Client: How does a binder grip a highly charged surface, where acidic, proline-containing loops lie beside strands bearing arginines, histidines and a few nonpolar groups? My target is a DUF3168 domain-containing protein from Actinomycetes, possibly just one domain, and my binder is a nanobody.

Target: MSTAAVPLLTAIFARLSGSAALQARGVRVYDEVPETAVTPYVTLGDPSELPSDQHDAQGLDVDLDLHVWSRYRGYKEAAEIVALLHAELDRKPLPVDGFTNVSIAAGGARYMRDPDPELRHGVAPFRVWLTVDSTP

Starting nanobody: QVQLVESGGGLVQAGGSLRLSCAASGFTVSRRNMAWYRQAPGKEREWVAAIKKGGGSTKYADSVKGRFTISRDNAKNTVYLQMNSLKPEDTAVYYCYVVNRNEYWGQGTQVTVSA

Predicted complex (target, then binder):
Amino acid sequence: MSTAAVPLLTAIFARLSGSAALQARGVRVYDEVPETAVTPYVTLGDPSELPSDQHDAQGLDVDLDLHVWSRYRGYKEAAEIVALLHAELDRKPLPVDGFTNVSIAAGGARYMRDPDPELRHGVAPFRVWLTVDSTP
Amino acid sequence: QVQLVESGGGLVQAGGSLRLSCAASGFTVSRRNMAWYRQAPGKEREWVAAIKKGGGSTKYADSVKGRFTISRDNAKNTVYLQMNSLKPEDTAVYYCYVVNRNEYWGQGTQVTVSA
């Protein structure tokens, strides 16, 4: 069974790291968050992969949360950044190395206070469907 | 599934001590920021203390600084709140809190401090 985790996260990281809109807001994107990270920033959550039945091809159905971290009092900054994540990814073409027929869709947003009382957390779930590329 | 189970509450006289425990499952306590909140009758839930993931630095509400200590035992996957020099105004239901994709609260443990 092929796994999409590394190539998918690589593709999403590249898309978001190259986003002019996120850059204009000073939003950094991390896979592994450094101790010195300055809010606001986005982290990639752990993907959850399930096989998807297909006639002649192996498909994967992937759930992935993107996380927004903000120290703005209230949820306005986190919500605005989630909207940018939606704009960059929702139903947009996303080339993923080793896969074809890639589709990605946003699954809404949730906002909550972190146990650190100065920190606000936004969660943007995404659903991704991919087919393993069997071309030689 | 994430679960948080608080214990250790009870009735204690002013000036006394209690240690609350928050047993966690479904995640590793050292990998998430964790907090204690409390809610007195008729009041909003208020933040009490937090312990940061990784190195475990701590923060406290002004009303409890110097009296309460948050800690964790990674081997037992448990977070503690040591409450010393208790006052009647500390009377509340105490809740453990974590975010792991969603917000998770424990069921709460009652602390009652009598004069």

Consultant: Polar groups that give up water need new partners, and nonpolar groups need a close fit. Every structure and outcome here is predicted, with no measurements behind it. Numbering runs sequentially along each chain, without an antibody scheme.

Client: Each round changes the reference, our best nanobody so far. Are K53R and R101S together favourable for binding?

Consultant: Yes, they are predicted to be favourable. In CDR2, K53 has no steady contact, whereas R53 packs against target V33. In CDR3, position 101 trades a salt bridge with target D65 for a hydrogen bond, and its backbone bonds to target R110. Binder V99 also gains contact with target H121. Neither change can take sole credit, and both enter the reference.

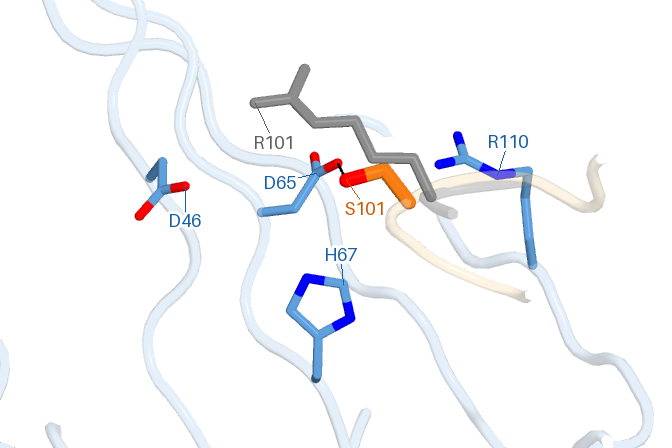
R101S near target D46, D65, H67 and R110, with the old side chain gray, the new one orange and target residues blue. These views use one predicted model apiece and draw its polar contacts as dashes; some don't hold up in repeat predictions, and the text doesn't count them.

Client: After N100P, does the nanobody bind more or less avidly?

Consultant: Less avidly, the prediction suggests. Both residues only graze target H67 and H121, so the contacts offer no explanation. Proline may constrain the CDR3 backbone unhelpfully.

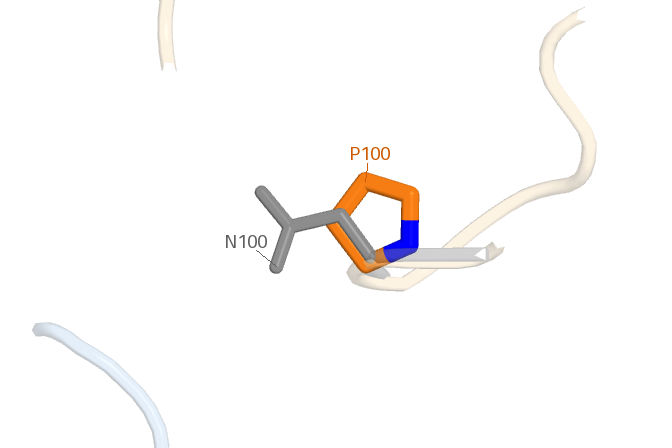
N100P, with no target residue close enough to draw.

Client: Should the variant with N33H and G54N bind worse than the reference?

Consultant: Yes, far worse by prediction, with no reliable binding arrangement. In CDR1, N33 hydrogen-bonds to target D114 and rests against P115, while G54 in CDR2 skims target E35. Either larger replacement might crowd its loop, but their effects cannot be separated.

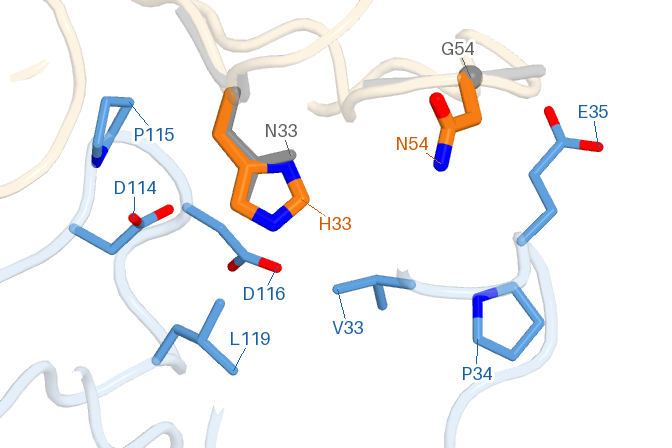
N33H and G54N overlaid on the earlier pose, near target V33, E35, D114 and P115.

Client: Is E103I likely to strengthen binding?

Consultant: No, it is expected to weaken it greatly, leaving the pose uncertain. E103 in CDR3 lies against target M112. Isoleucine might seem a good partner for methionine, but glutamate's charge may matter with target R113 nearby.

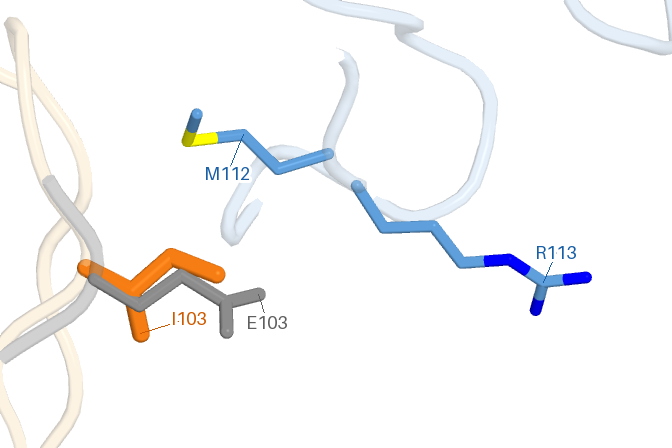
E103I overlaid on the earlier pose, beside target M112 and R113.

Client: True or false: Y97E strengthens binding.

Consultant: False; predicted binding gets much weaker, and no convincing complex emerges. Y97, at the base of CDR3, hydrogen-bonds to the backbone of target R113 and packs against P115. Glutamate has neither a ring to cover proline nor a hydroxyl to donate a hydrogen bond.

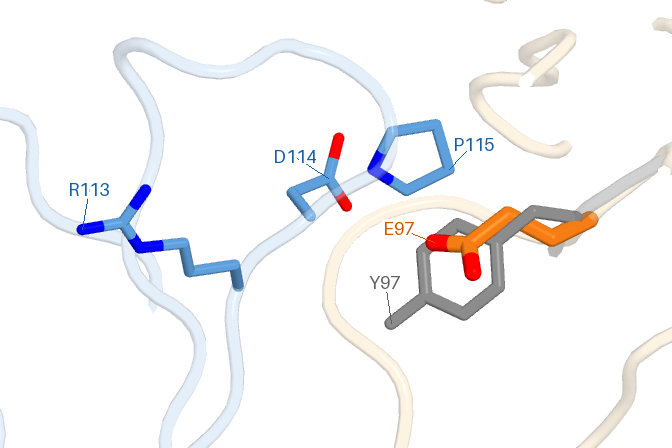
Y97E overlaid on the earlier pose, beside target R113, D114 and P115.

Client: Does R53V make the association less stable?

Consultant: Yes, much less stable in the prediction. Valine still touches target V33, and binder R31 even gains salt bridges to target D31 and D46. The contacts do not explain the drop, though arginine's reach and charge may suit the loop carrying target E35.

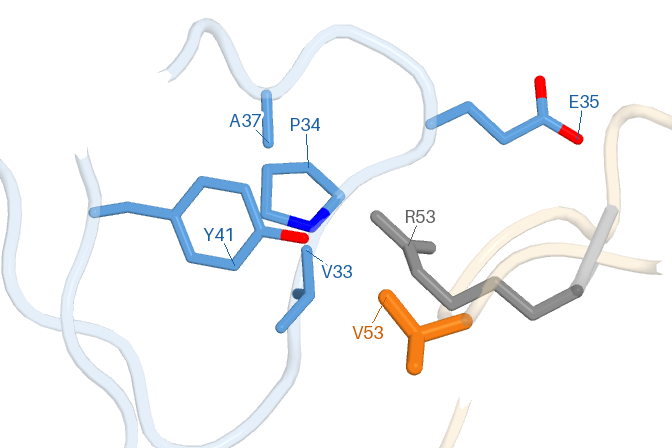
R53V beside target V33, P34 and E35.

Client: Is R53I a favourable change?

Consultant: No, it is predicted to be unfavourable. Contact with target V33 persists, and binder R31 and K52 gain salt bridges to target D46 and D116 respectively, while binder S101 loses its bond to target D65. Nonpolar packing alone apparently cannot replace arginine, so R53 stays.

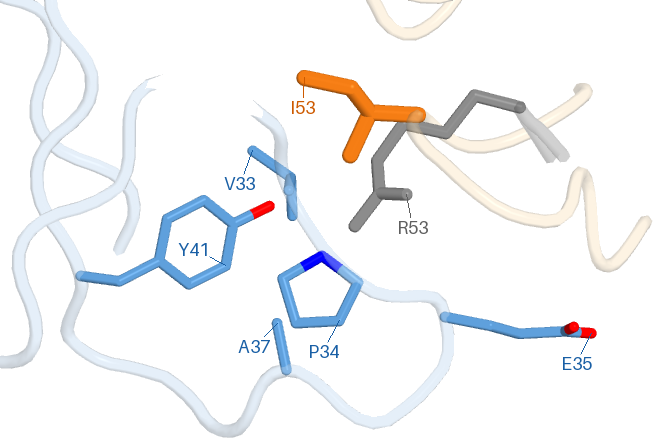
R53I beside target V33, P34 and E35.

Client: Does Y97V leave binding more or less avid?

Consultant: Far less avid, as modelled, with no dependable pose. Valine is nonpolar, but probably too short to cover target P115 as tyrosine does, and its side chain cannot bond to the backbone of target R113.

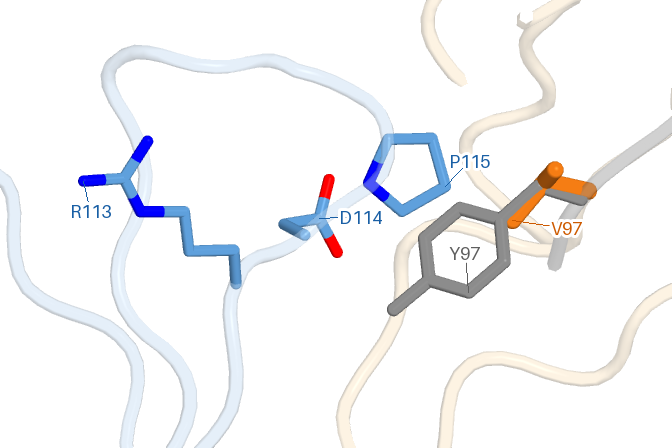
Y97V overlaid on the earlier pose, beside target R113, D114 and P115.

Client: Should the V99S variant bind worse than the reference?

Consultant: No, it is predicted to bind better, and it becomes the reference. V99 in CDR3 packs against target M112, P115 and H121; serine keeps only M112. Binder R31 gains a salt bridge to target E32, while binder N102 loses its hydrogen bond to target R110. Those exchanges do not clearly explain the gain, but a small polar residue may fit more easily here.

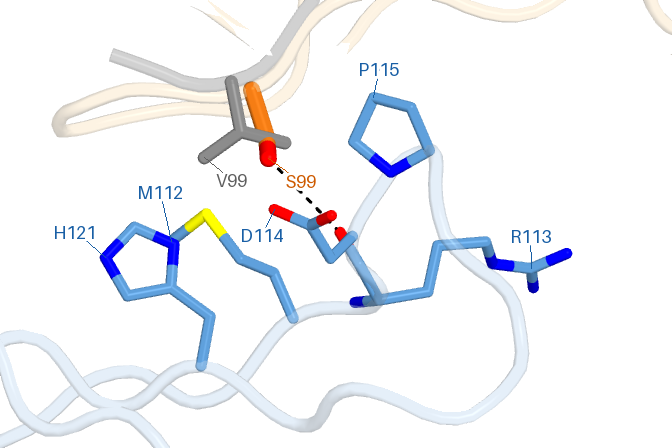
V99S among target M112, P115 and H121.

Client: Is S99M likely to strengthen binding?

Consultant: No, a large weakening is expected, and the nanobody has no trustworthy placement. Serine already touches target M112, so methionine may overfill the space. That fits the order serine, valine, methionine, in which bigger fares worse.

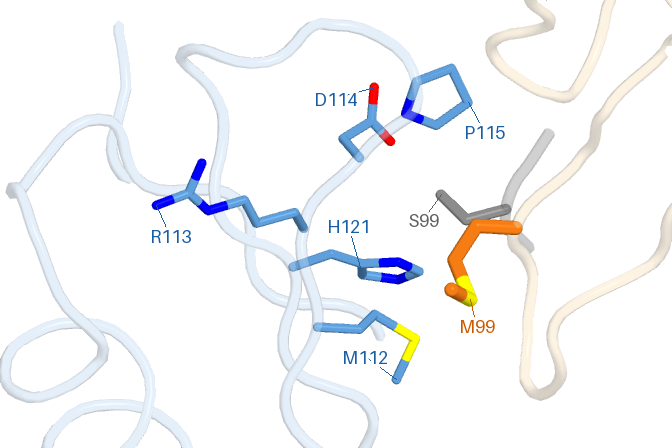
S99M among target M112, P115 and H121.

Client: True or false: Y97R strengthens binding.

Consultant: False; computed binding is far weaker, without a credible pose. Arginine has length and hydrogen-bond donors, but it removes the aromatic ring from target P115 and could put positive charge near target R113.

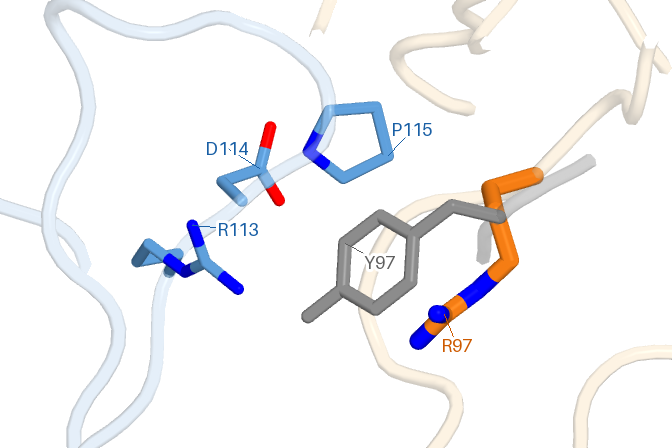
Y97R beside target R113, D114 and P115.

Client: Does R53Y destabilise the association?

Consultant: Yes, predicted stability falls sharply. In the current reference, R53 both packs against target V33 and hydrogen-bonds to the backbone of P34. Tyrosine keeps only the packing, which suggests that bulk is no substitute for arginine's flexible, charged tip.

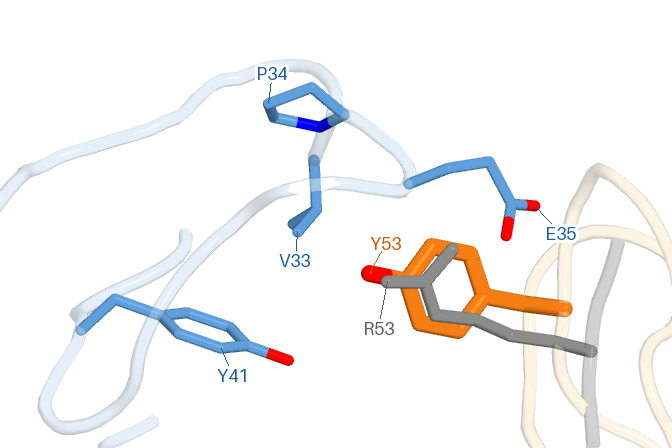
R53Y beside target V33, P34, E35 and Y41.

Client: Are A35I and S101V favourable together?

Consultant: No, they are predicted to be strongly unfavourable, with no well-defined complex. Binder A35, at the end of CDR1, sits against target P115, where isoleucine may not fit. Binder S101 bonds to target D65 and, through its backbone, R110; valine removes its hydroxyl. Either change could be responsible.

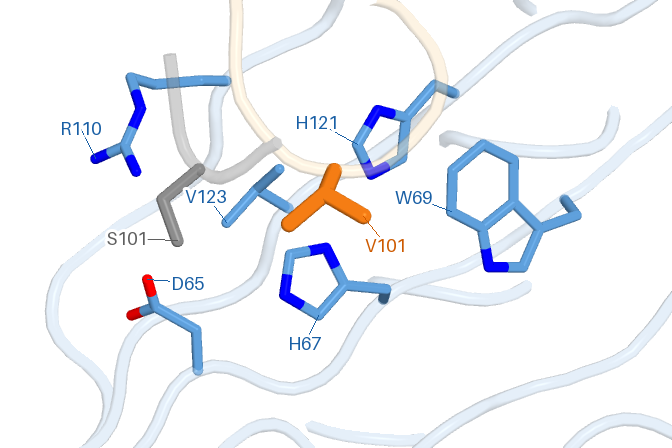
S101V overlaid on the earlier pose, near target D65, H67 and R110.

Client: With A35V alone, is binding more or less avid?

Consultant: Much less avid, the prediction says, and the pose is unresolved. Alanine's methyl already meets target P115, and valine's extra carbons probably hold that loop away. Crowding here could also account for the previous round.

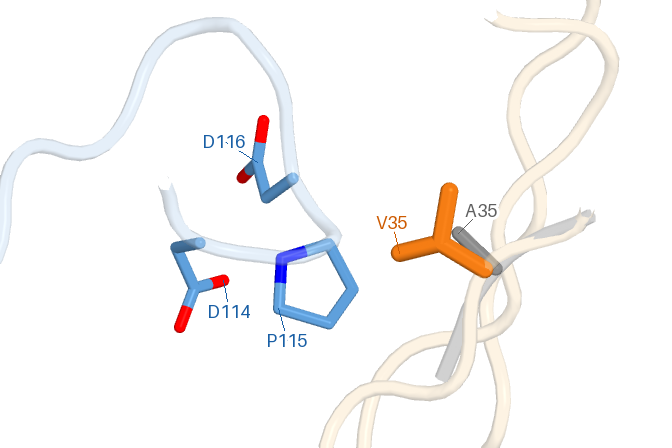
A35V overlaid on the earlier pose, beside target D114, P115 and D116.

Client: Should the N100I variant bind worse than the reference?

Consultant: No, it should bind better according to the prediction, and I100 is carried forward. Both residues merely brush target H67, M112, H121 and V123. Binder S99 gains a hydrogen bond to target H121, while binder S101 loses its bond to target D65. The benefit may be indirect, with isoleucine shaping CDR3 in a way proline cannot.

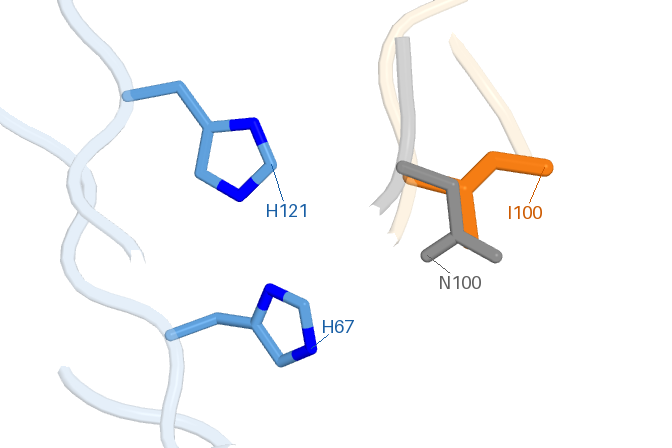
N100I near target H67 and H121.

Client: Are A35S and S101A likely to strengthen binding?

Consultant: No, they are expected to weaken it severely, leaving no reliable pose. Serine puts a hydroxyl where A35 makes a nonpolar contact with target P115. Binder S101 now bonds only through its backbone to target R110, which alanine could in principle still do. That casts suspicion on A35S, but the pair does not isolate it.

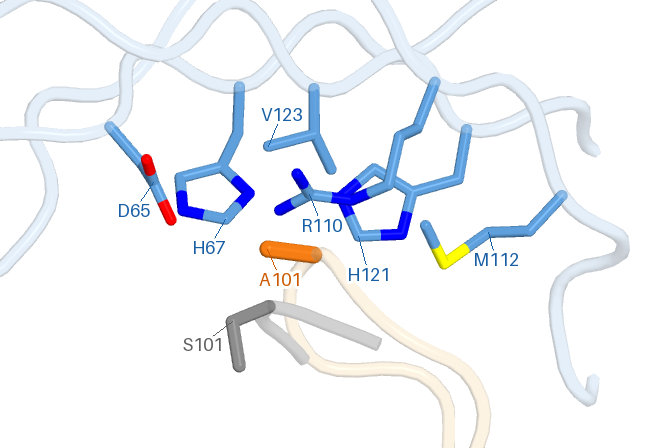
S101A overlaid on the earlier pose, near target D65, H67 and R110.

Client: True or false: Y97G strengthens binding.

Consultant: False; modelled binding is much weaker, with no settled arrangement. Y97 now packs against target R113 as well as P115, and still bonds to the R113 backbone. Glycine leaves no side chain for any of those jobs.

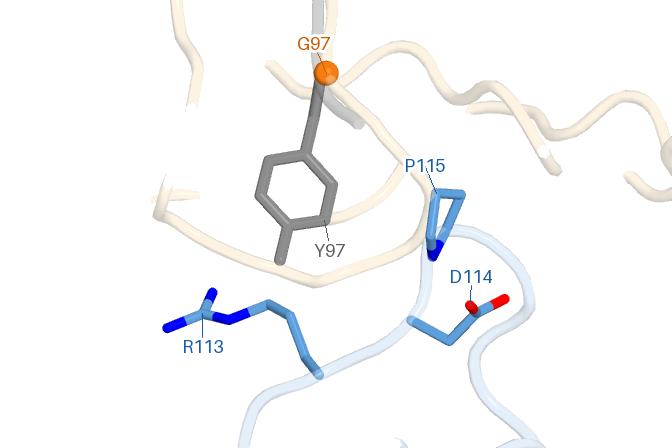
Y97G overlaid on the earlier pose, beside target R113, D114 and P115.

Client: Which design is best overall?

Consultant: The one carrying K53R, V99S, N100I and R101S. It is predicted to bind far better than the starting nanobody, although confidence in its interface is only moderate.

Final nanobody: QVQLVESGGGLVQAGGSLRLSCAASGFTVSRRNMAWYRQAPGKEREWVAAIKRGGGSTKYADSVKGRFTISRDNAKNTVYLQMNSLKPEDTAVYYCYVSISNEYWGQGTQVTVSA

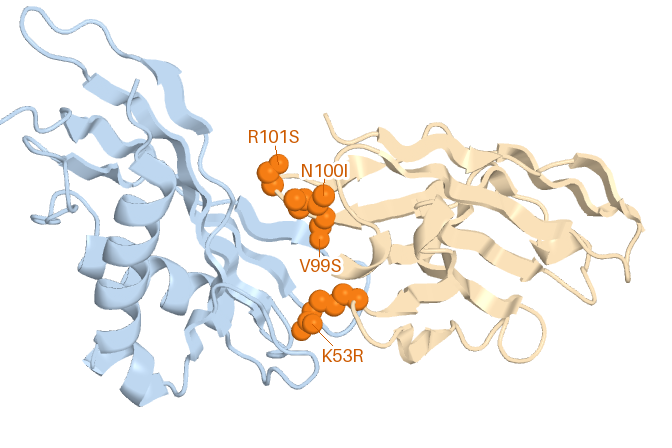
The final complex, with the target pale blue, the binder pale orange and side chains that differ from the start as orange spheres.

Client: What does this target want from a binder?

Consultant: The predictions favour a close fit around target P115, with hydrogen bonds to the neighbouring backbone. Binder Y97 supplies both ring and hydroxyl, and A35 supplies a small nonpolar contact. Binder N33 bonds to target D114 and W47 to the P115 backbone, while K59 pairs with target D116 and E118; none of those three is changed alone.

Along the strands, the predictions favour a small serine at binder position 99, which in the final design bonds to target H121 and the R113 backbone. They also favour isoleucine at 100 and glutamate at 103, which ends up forming a salt bridge with target R113. Serine at 101 is supported less directly, since it never changes alone. At 53, they favour arginine, reaching target V33 and the P34 backbone.

They argue against replacing Y97, enlarging 35 or 99, placing proline at 100, and trading the charges at 53 or 103 for hydrophobic bulk.